Substitutions in a minibinder against gamma-glutamylaminecyclotransferase

The binder covered a surface of sea turtle (Chelonioidea) gamma-glutamylaminecyclotransferase made of loops, short strands and helical segments, where acidic side chains lay among aromatic and other nonpolar ones. Every structure and outcome here came from a computational prediction, and nothing was measured in a laboratory.

Target sequence: MARVFVYGTLKKGQPNYQHMLNGTHGTAKFQGRGRTVEKYPLVITGKYNIPFLLNIPGTGHHVTGEIYSVDDQMLQFLDEFEGCPDMYQRTPVRLEVVEWEDKSSAPEERPAVNSIIECFVYSTTTYQPAWINLPYYDNYDSLGNHGLHYVLRESRD

Starting binder sequence: RRYPVSGRPTRDELLRFNAVLAVLEEYAARNGVPPTNLDDAATEDEQYDLLEAMVASVPSDVVERALAKQGLTVDEFLNIGVRWFEWIASR

Modelled complex:
Amino acid sequence: MARVFVYGTLKKGQPNYQHMLNGTHGTAKFQGRGRTVEKYPLVITGKYNIPFLLNIPGTGHHVTGEIYSVDDQMLQFLDEFEGCPDMYQRTPVRLEVVEWEDKSSAPEERPAVNSIIECFVYSTTTYQPAWINLPYYDNYDSLGNHGLHYVLRESRD
Amino acid sequence: RRYPVSGRPTRDELLRFNAVLAVLEEYAARNGVPPTNLDDAATEDEQYDLLEAMVASVPSDVVERALAKQGLTVDEFLNIGVRWFEWIASR
């Protein structure tokens, strides 16, 4: 099992969340929420308002998101879904734990709130040069107050 | 012709595309050429047209040198950019 931090369309209530629930991809179990110890640029780009996390540590914000425990099959699906290694790269990230909901481990094995853990994250070094000049966000919500609503694949034309 | 190629660009294609793109954008900024905003495209055809316009806004010797350094033709550059747009649009 591996821990994966998701910050964009794969989060609960976000447009691609169904992939985390689909047993044909493997197993993903929600564990809690965290925020990145390092700052990162989280940008929203294009006419379809797609979020991207740029692998430029030290710039942007401490990004909030969700922590999942995934099996090897789900990890392989997520790598392909994220176009690894070309479009995104899966790299370690340090997170400050904000909330921990998973009770399946013994209490002493559960990360404490405010503790630091390491997870995998999908971020990109192959971003377009101009993306570094877009507004930076600390949280993604496809229906959020930023006014840049995600456009469903079915309605793109 | 090796193009058109379909599917997700490779990392190598993206790095070469970005190297050319950076040269064109730097030229535009340095010389007062209005920037082309690639985010303005809603379709594959619009993305192609924006990339073509960007190339056309830069002197041909600058474009040809940037492309040659990356081993790309202009058609390959345009193809990679459109395939990148398609992958982004599939998200």

The 91-residue binder met the target through its first and fourth helices, two loops and its C-terminus. Each variant was made from, and compared with, the best design so far, called the current lead. All substitutions were in the binder.

Variant 1. As far as predicted binding went, D39A with D40L was neutral, and the starting design remained the lead. Loop residue D39 had hydrogen-bonded to target T45 and rested against G46. Alanine gave up both contacts but formed a backbone hydrogen bond with target K47, which position 40 only grazed in either form. Neither aspartate appeared essential.

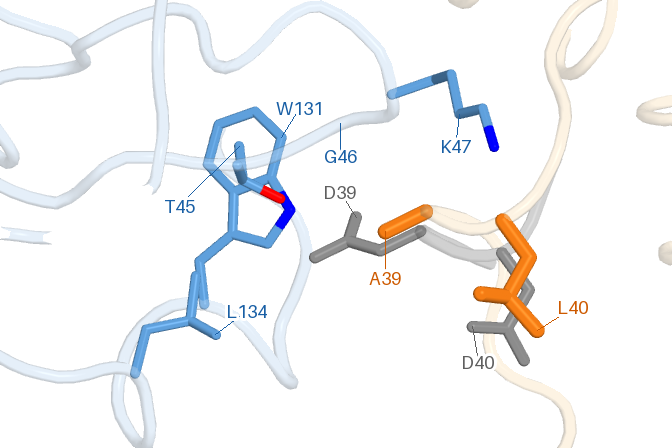
D39A and D40L near target T45, G46 and K47, with old side chains gray, new ones orange and target residues blue. Here and below, any dashes link polar atoms that lie close in one sampled model; some don't hold up in repeat predictions, and the text doesn't count them.

Variant 2. R11D and L14H, in helix 1, greatly weakened predicted binding. R11 had contacted target D86 and hydrogen-bonded to T125, while L14 lay against target M87 and T126. The variant could not be placed reliably on the target. An acid beside D86 and a polar ring against methionine were both plausible liabilities, but their effects could not be separated.

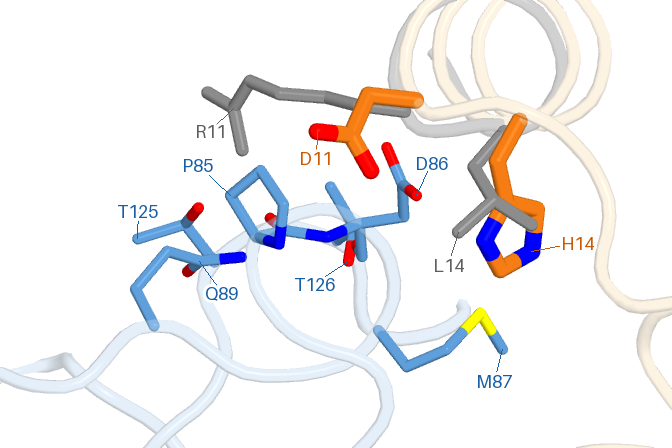
R11D and L14H, laid onto the earlier design's pose, near target D86, M87, T125 and T126.

Variant 3. The D39E, W84Q variant was predicted to bind much more strongly and became the lead. The longer E39 packed against target T45 and G46 and hydrogen-bonded to the G46 backbone and W131. In helix 4, W84 had spread across target M87 and T126 to Q128, whereas Q84 touched only Q128, adding a hydrogen bond. A smaller polar residue may have suited that site, although this pair alone could not assign the credit.

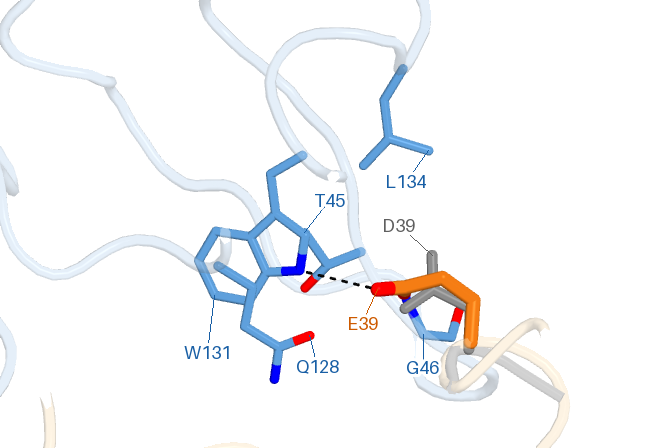
D39E beside target T45, G46 and W131.

Variant 4. L21I with E39D brought a steep decline in predicted affinity. In helix 1, L21 had covered target Q128 and P129, but isoleucine, which branches closer to the backbone, reached only P129. D39 regained its hydrogen bond to target T45 and lost those to G46 and W131. Either change could have been responsible.

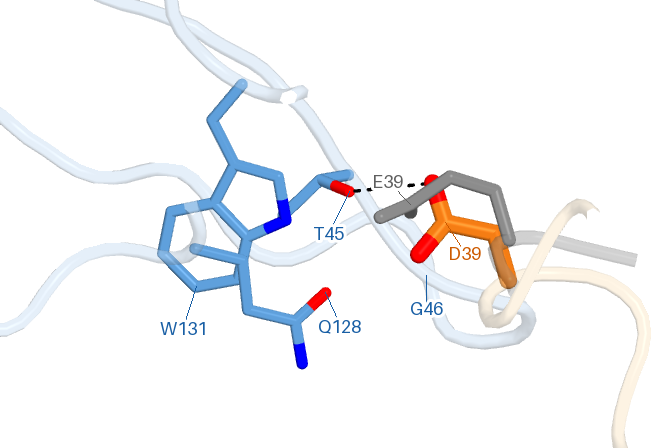
E39D beside target T45, G46 and W131.

Variant 5. The prediction for E39D with A42S was flat, so the lead stood. D39 retained only its packing on target G46. In the same loop, S42 kept alanine's backbone hydrogen bond to target Y48 but lost its contact with K47. Since aspartate was tolerated here, L21I became the likelier cause of the decline in variant 4, and W84Q the likelier source of the gain in variant 3.

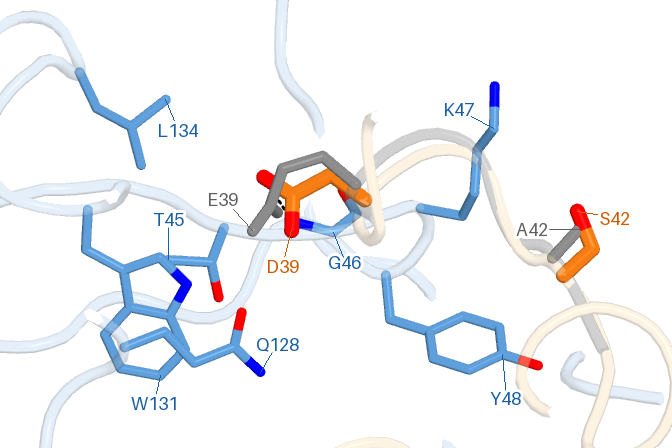
E39D and A42S near target G46, K47 and Y48.

Variant 6. For modelled binding, L14V with A89F was strongly detrimental. The shorter V14 still touched target T126 but no longer reached M87. In helix 4, F89 kept alanine's contacts with target Y48 and R156 and added K47, while binder E39 lost some of its hold on target T45 and G46. Lost nonpolar packing or crowding by the new ring could explain the result.

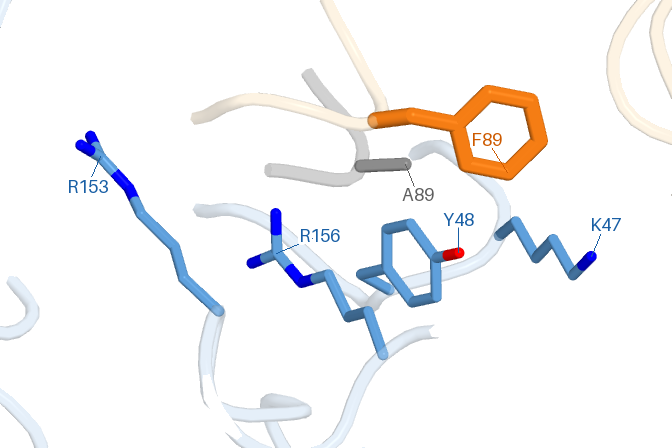
A89F near target K47, Y48 and R156.

Variant 7. E39Y alone weakened predicted binding. Tyrosine packed against target G46, W131 and L134 and still hydrogen-bonded to W131, but lost the T45 contact and the hydrogen bond to the G46 backbone. Since aspartate had managed without those interactions, the bulk of the ring was perhaps the greater problem.

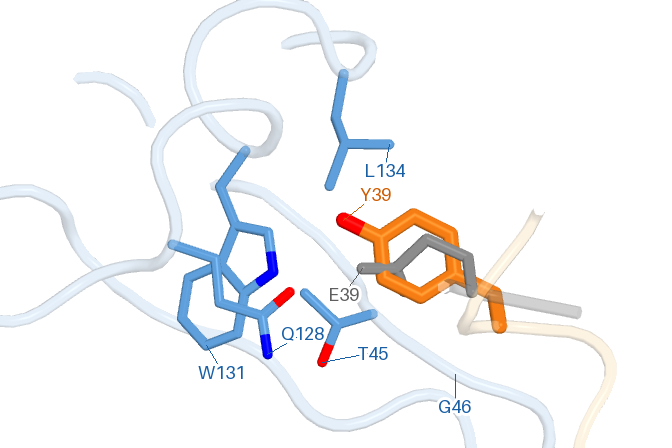
E39Y among target T45, G46, W131 and L134.

Variant 8. The Q84R, W87F variant was expected to bind far less strongly, and it yielded no dependable bound structure. Q84 had hydrogen-bonded to target Q128, and W87, also in helix 4, had lain across target E82, G83, M87 and Y88. Phenylalanine offers a smaller face, and arginine is longer and charged, so either might have disturbed the seating of this helix.

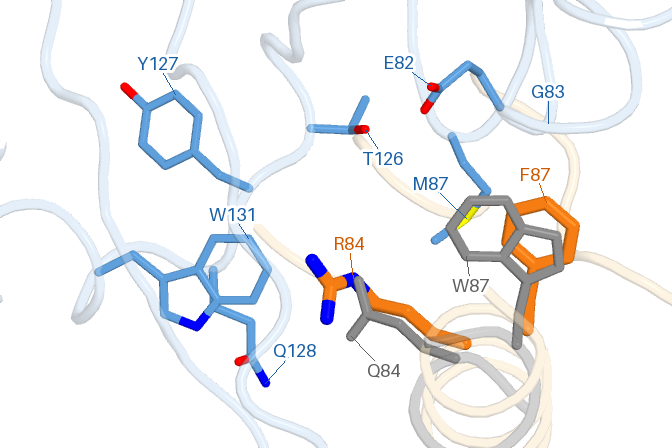
Q84R and W87F near target E82, G83, M87 and Q128.

Variant 9. E39Q improved computed affinity and became the lead. Glutamine retained the packing on target T45 and G46 and the hydrogen bond to the G46 backbone, but not the one to W131. The contacts did not readily explain the gain, though a neutral amide may have been easier to shield from water than glutamate.

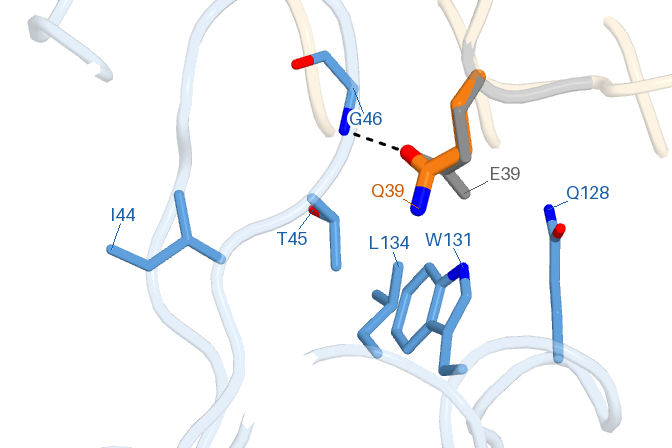
E39Q beside target T45, G46 and W131.

Variant 10. With P9F and A89G, predicted binding fell sharply. Loop position 9 made only glancing contact in either form, but neighboring R8 lost its contacts with target G83 and C84. G89 kept the backbone hydrogen bond to target R156 and lost the packing on Y48. Removing proline may have loosened the loop, and glycine may have destabilized helix 4.

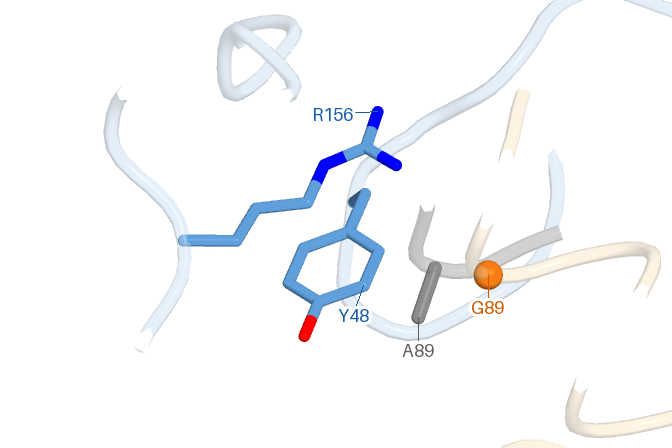
A89G near target Y48 and R156.

Variant 11. A42I with R91W was highly detrimental to predicted binding. The backbone hydrogen bond of residue 42 shifted from target Y48 to K47. Terminal R91 had formed a salt bridge with target E82, which tryptophan replaced with broad packing on I50, F81 to G83, M87 and Y88. Binder W87 meanwhile lost contact with target E82 and Y88, suggesting that the two rings competed for space, although I42 may also have contributed.

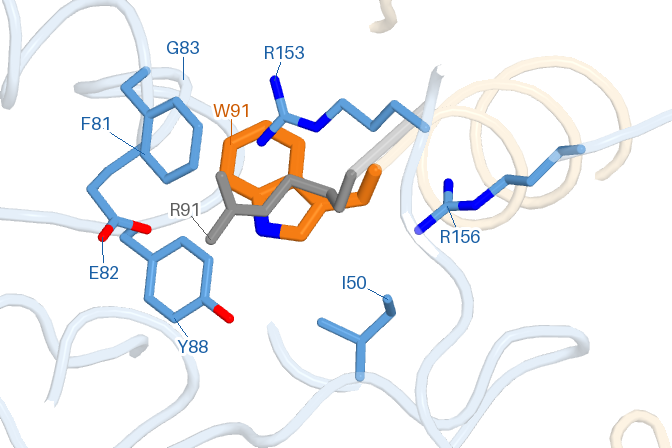
R91W among target I50, F81, E82 and Y88.

Variant 12. F17L and N18A, in helix 1, greatly weakened modelled binding. F17 had only brushed target Q128, and leucine made no lasting contact. N18 had hydrogen-bonded to the backbone of target T126 and Y127, whereas alanine retained only the packing on P129. The loss could have arisen there or from altered packing within the binder around position 17.

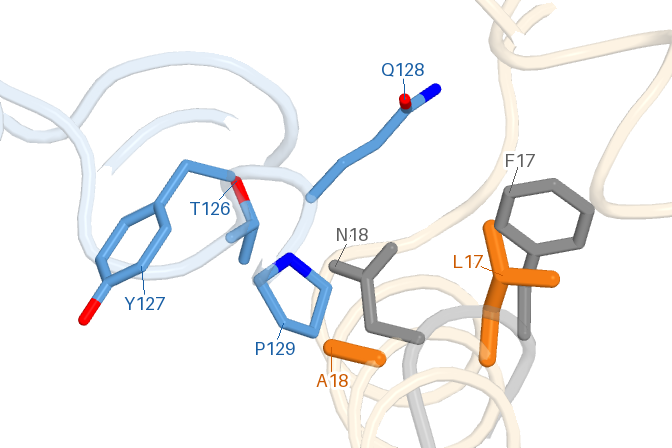
F17L and N18A near target T126, Y127, Q128 and P129.

Variant 13. The R91H variant was predicted to bind about as strongly as the lead and was not retained. Histidine still packed on target F81 and exchanged the E82 salt bridge for a hydrogen bond. Its backbone bonded to target N16 instead of Y150. A polar partner for E82 apparently sufficed without arginine's full charge.

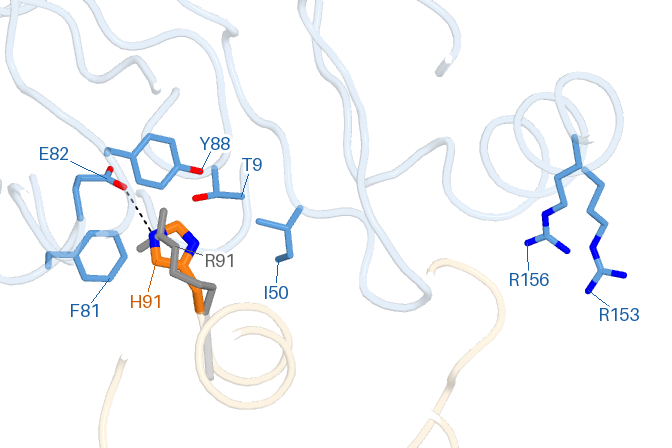
R91H near target F81 and E82.

Variant 14. Q39D with D75E left predicted affinity essentially unchanged, and the lead stood. Aspartate packed on target G46 but lost glutamine's T45 contact and its hydrogen bond to the G46 backbone. Position 75, in helix 4, had no persistent target contact in either form. The hydrogen bond from position 39 again seemed dispensable.

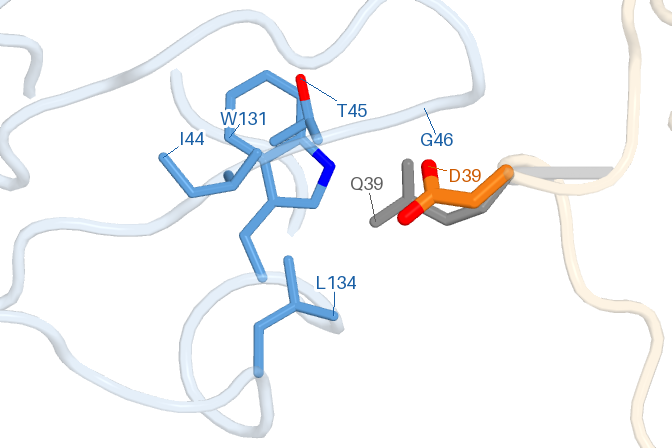
Q39D beside target T45 and G46.

Variant 15. The prediction for A22F with R91E was a large drop in binding. In helix 1, F22 packed against target P129, which alanine had only skimmed. E91 formed a salt bridge with target R153 and touched I50, but lost F81 and E82. An acid near E82 may have been unfavorable despite its new partner, though the bulk of F22 could not be ruled out.

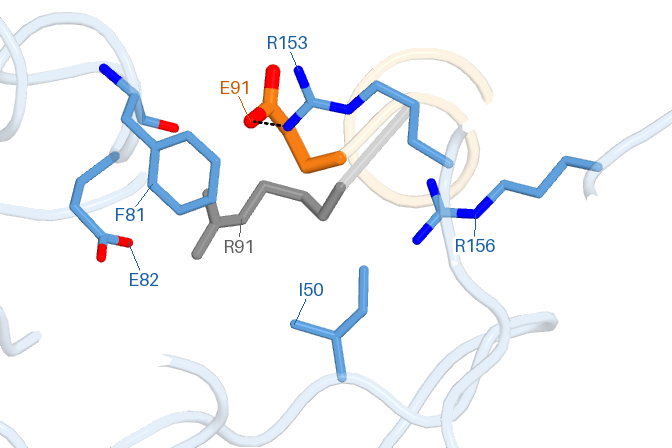
R91E near target F81, E82 and R153.

Variant 16. N18T with A89K was neutral for computed binding and was not carried forward. Threonine lost both hydrogen bonds to the target backbone and only lightly touched T126 to P129, while binder Q84 gained a bond to the T126 backbone. K89 preserved alanine's contacts with target Y48 and R156. Losing the N18 hydrogen bonds was therefore unlikely to be the whole explanation for variant 12.

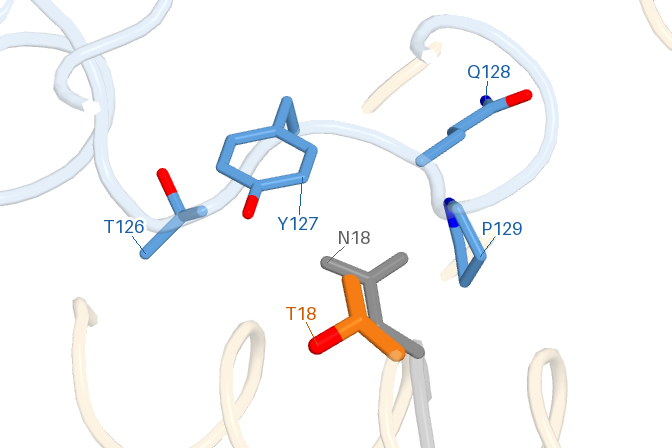
N18T beside target T126, Y127, Q128 and P129.

Variant 17. V5L with Q39D strengthened predicted binding and became the lead. Loop position 5 made no sustained target contact as valine or leucine, and D39 again kept only the packing on target G46. Q39D had been part of a neutral pair in variant 14, which hinted at an indirect effect of L5, but the contacts did not account for the gain.

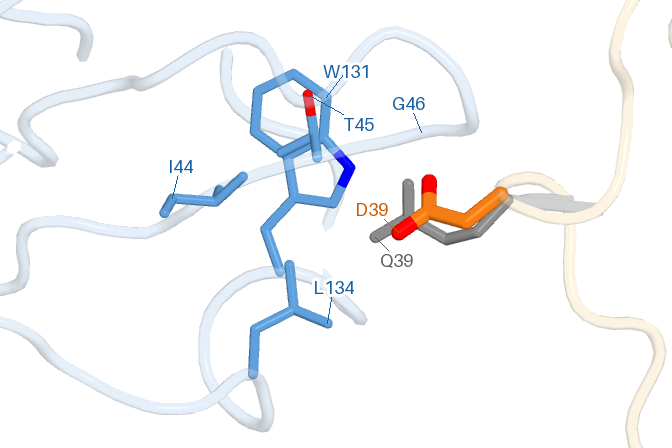
Q39D beside target T45 and G46.

Variant 18. The R8Q, T10Y variant was expected to bind much less strongly. Loop residue R8 had formed salt bridges with target E80 and D86, hydrogen-bonded to the G83 and C84 backbone, and packed on G83 and M87. Glutamine held none of these, while position 10 merely grazed D86 before and after. Loss of the arginine was the more plausible cause, although it was not tested alone.

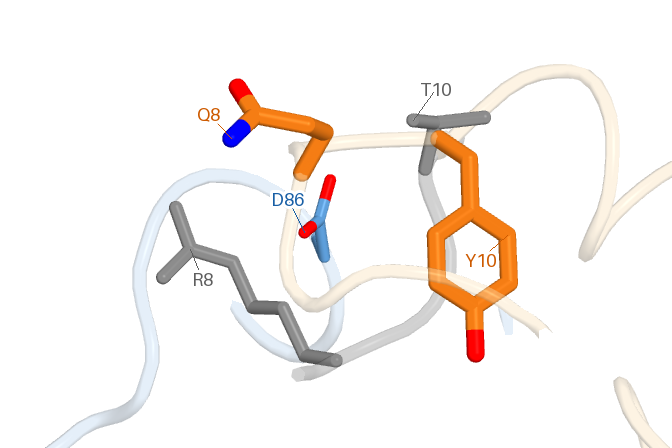
R8Q and T10Y near target D86, with the old binder laid onto the new pose.

The best design overall was variant 17, which had a confidently modelled interface and was predicted to bind far better than the starting design. It carried V5L and W84Q, position 39 having returned to aspartate by way of glutamate and glutamine.

Final binder sequence: RRYPLSGRPTRDELLRFNAVLAVLEEYAARNGVPPTNLDDAATEDEQYDLLEAMVASVPSDVVERALAKQGLTVDEFLNIGVRQFEWIASR

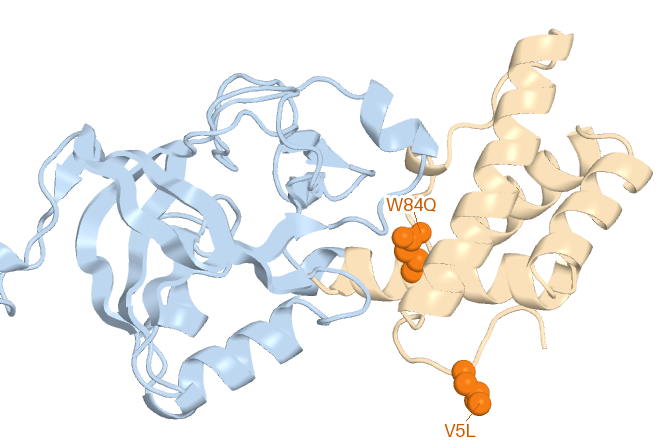
The final complex, with the target pale blue, the binder pale orange and side chains that differ from the start as orange spheres.

The predictions favored a binder that met the target's acidic residues with suitable partners: arginine at binder position 8 for target E80 and D86, and arginine or histidine at 91 for target E82. They also favored keeping R11 beside target D86. Nonpolar contact came from binder L14 on target M87 and T126, L21 on Q128 and P129, W87 across E82, G83, M87 and Y88, and I88 on I50, F52 and W131, although I88 was never varied. At binder position 84, glutamine facing target Q128 appeared preferable to tryptophan. Position 39 accepted several small or medium side chains, while N18T, A42S and A89K were tolerated in the pairs tested.

The predictions disfavored tyrosine at binder position 39. Less certainly, because the substitutions came in pairs, they argued against acids at 11 or 91, shortened or reshaped side chains at 8, 14, 21 or 87, glycine at 89, and large rings at 89 or 91, even where those rings added contacts.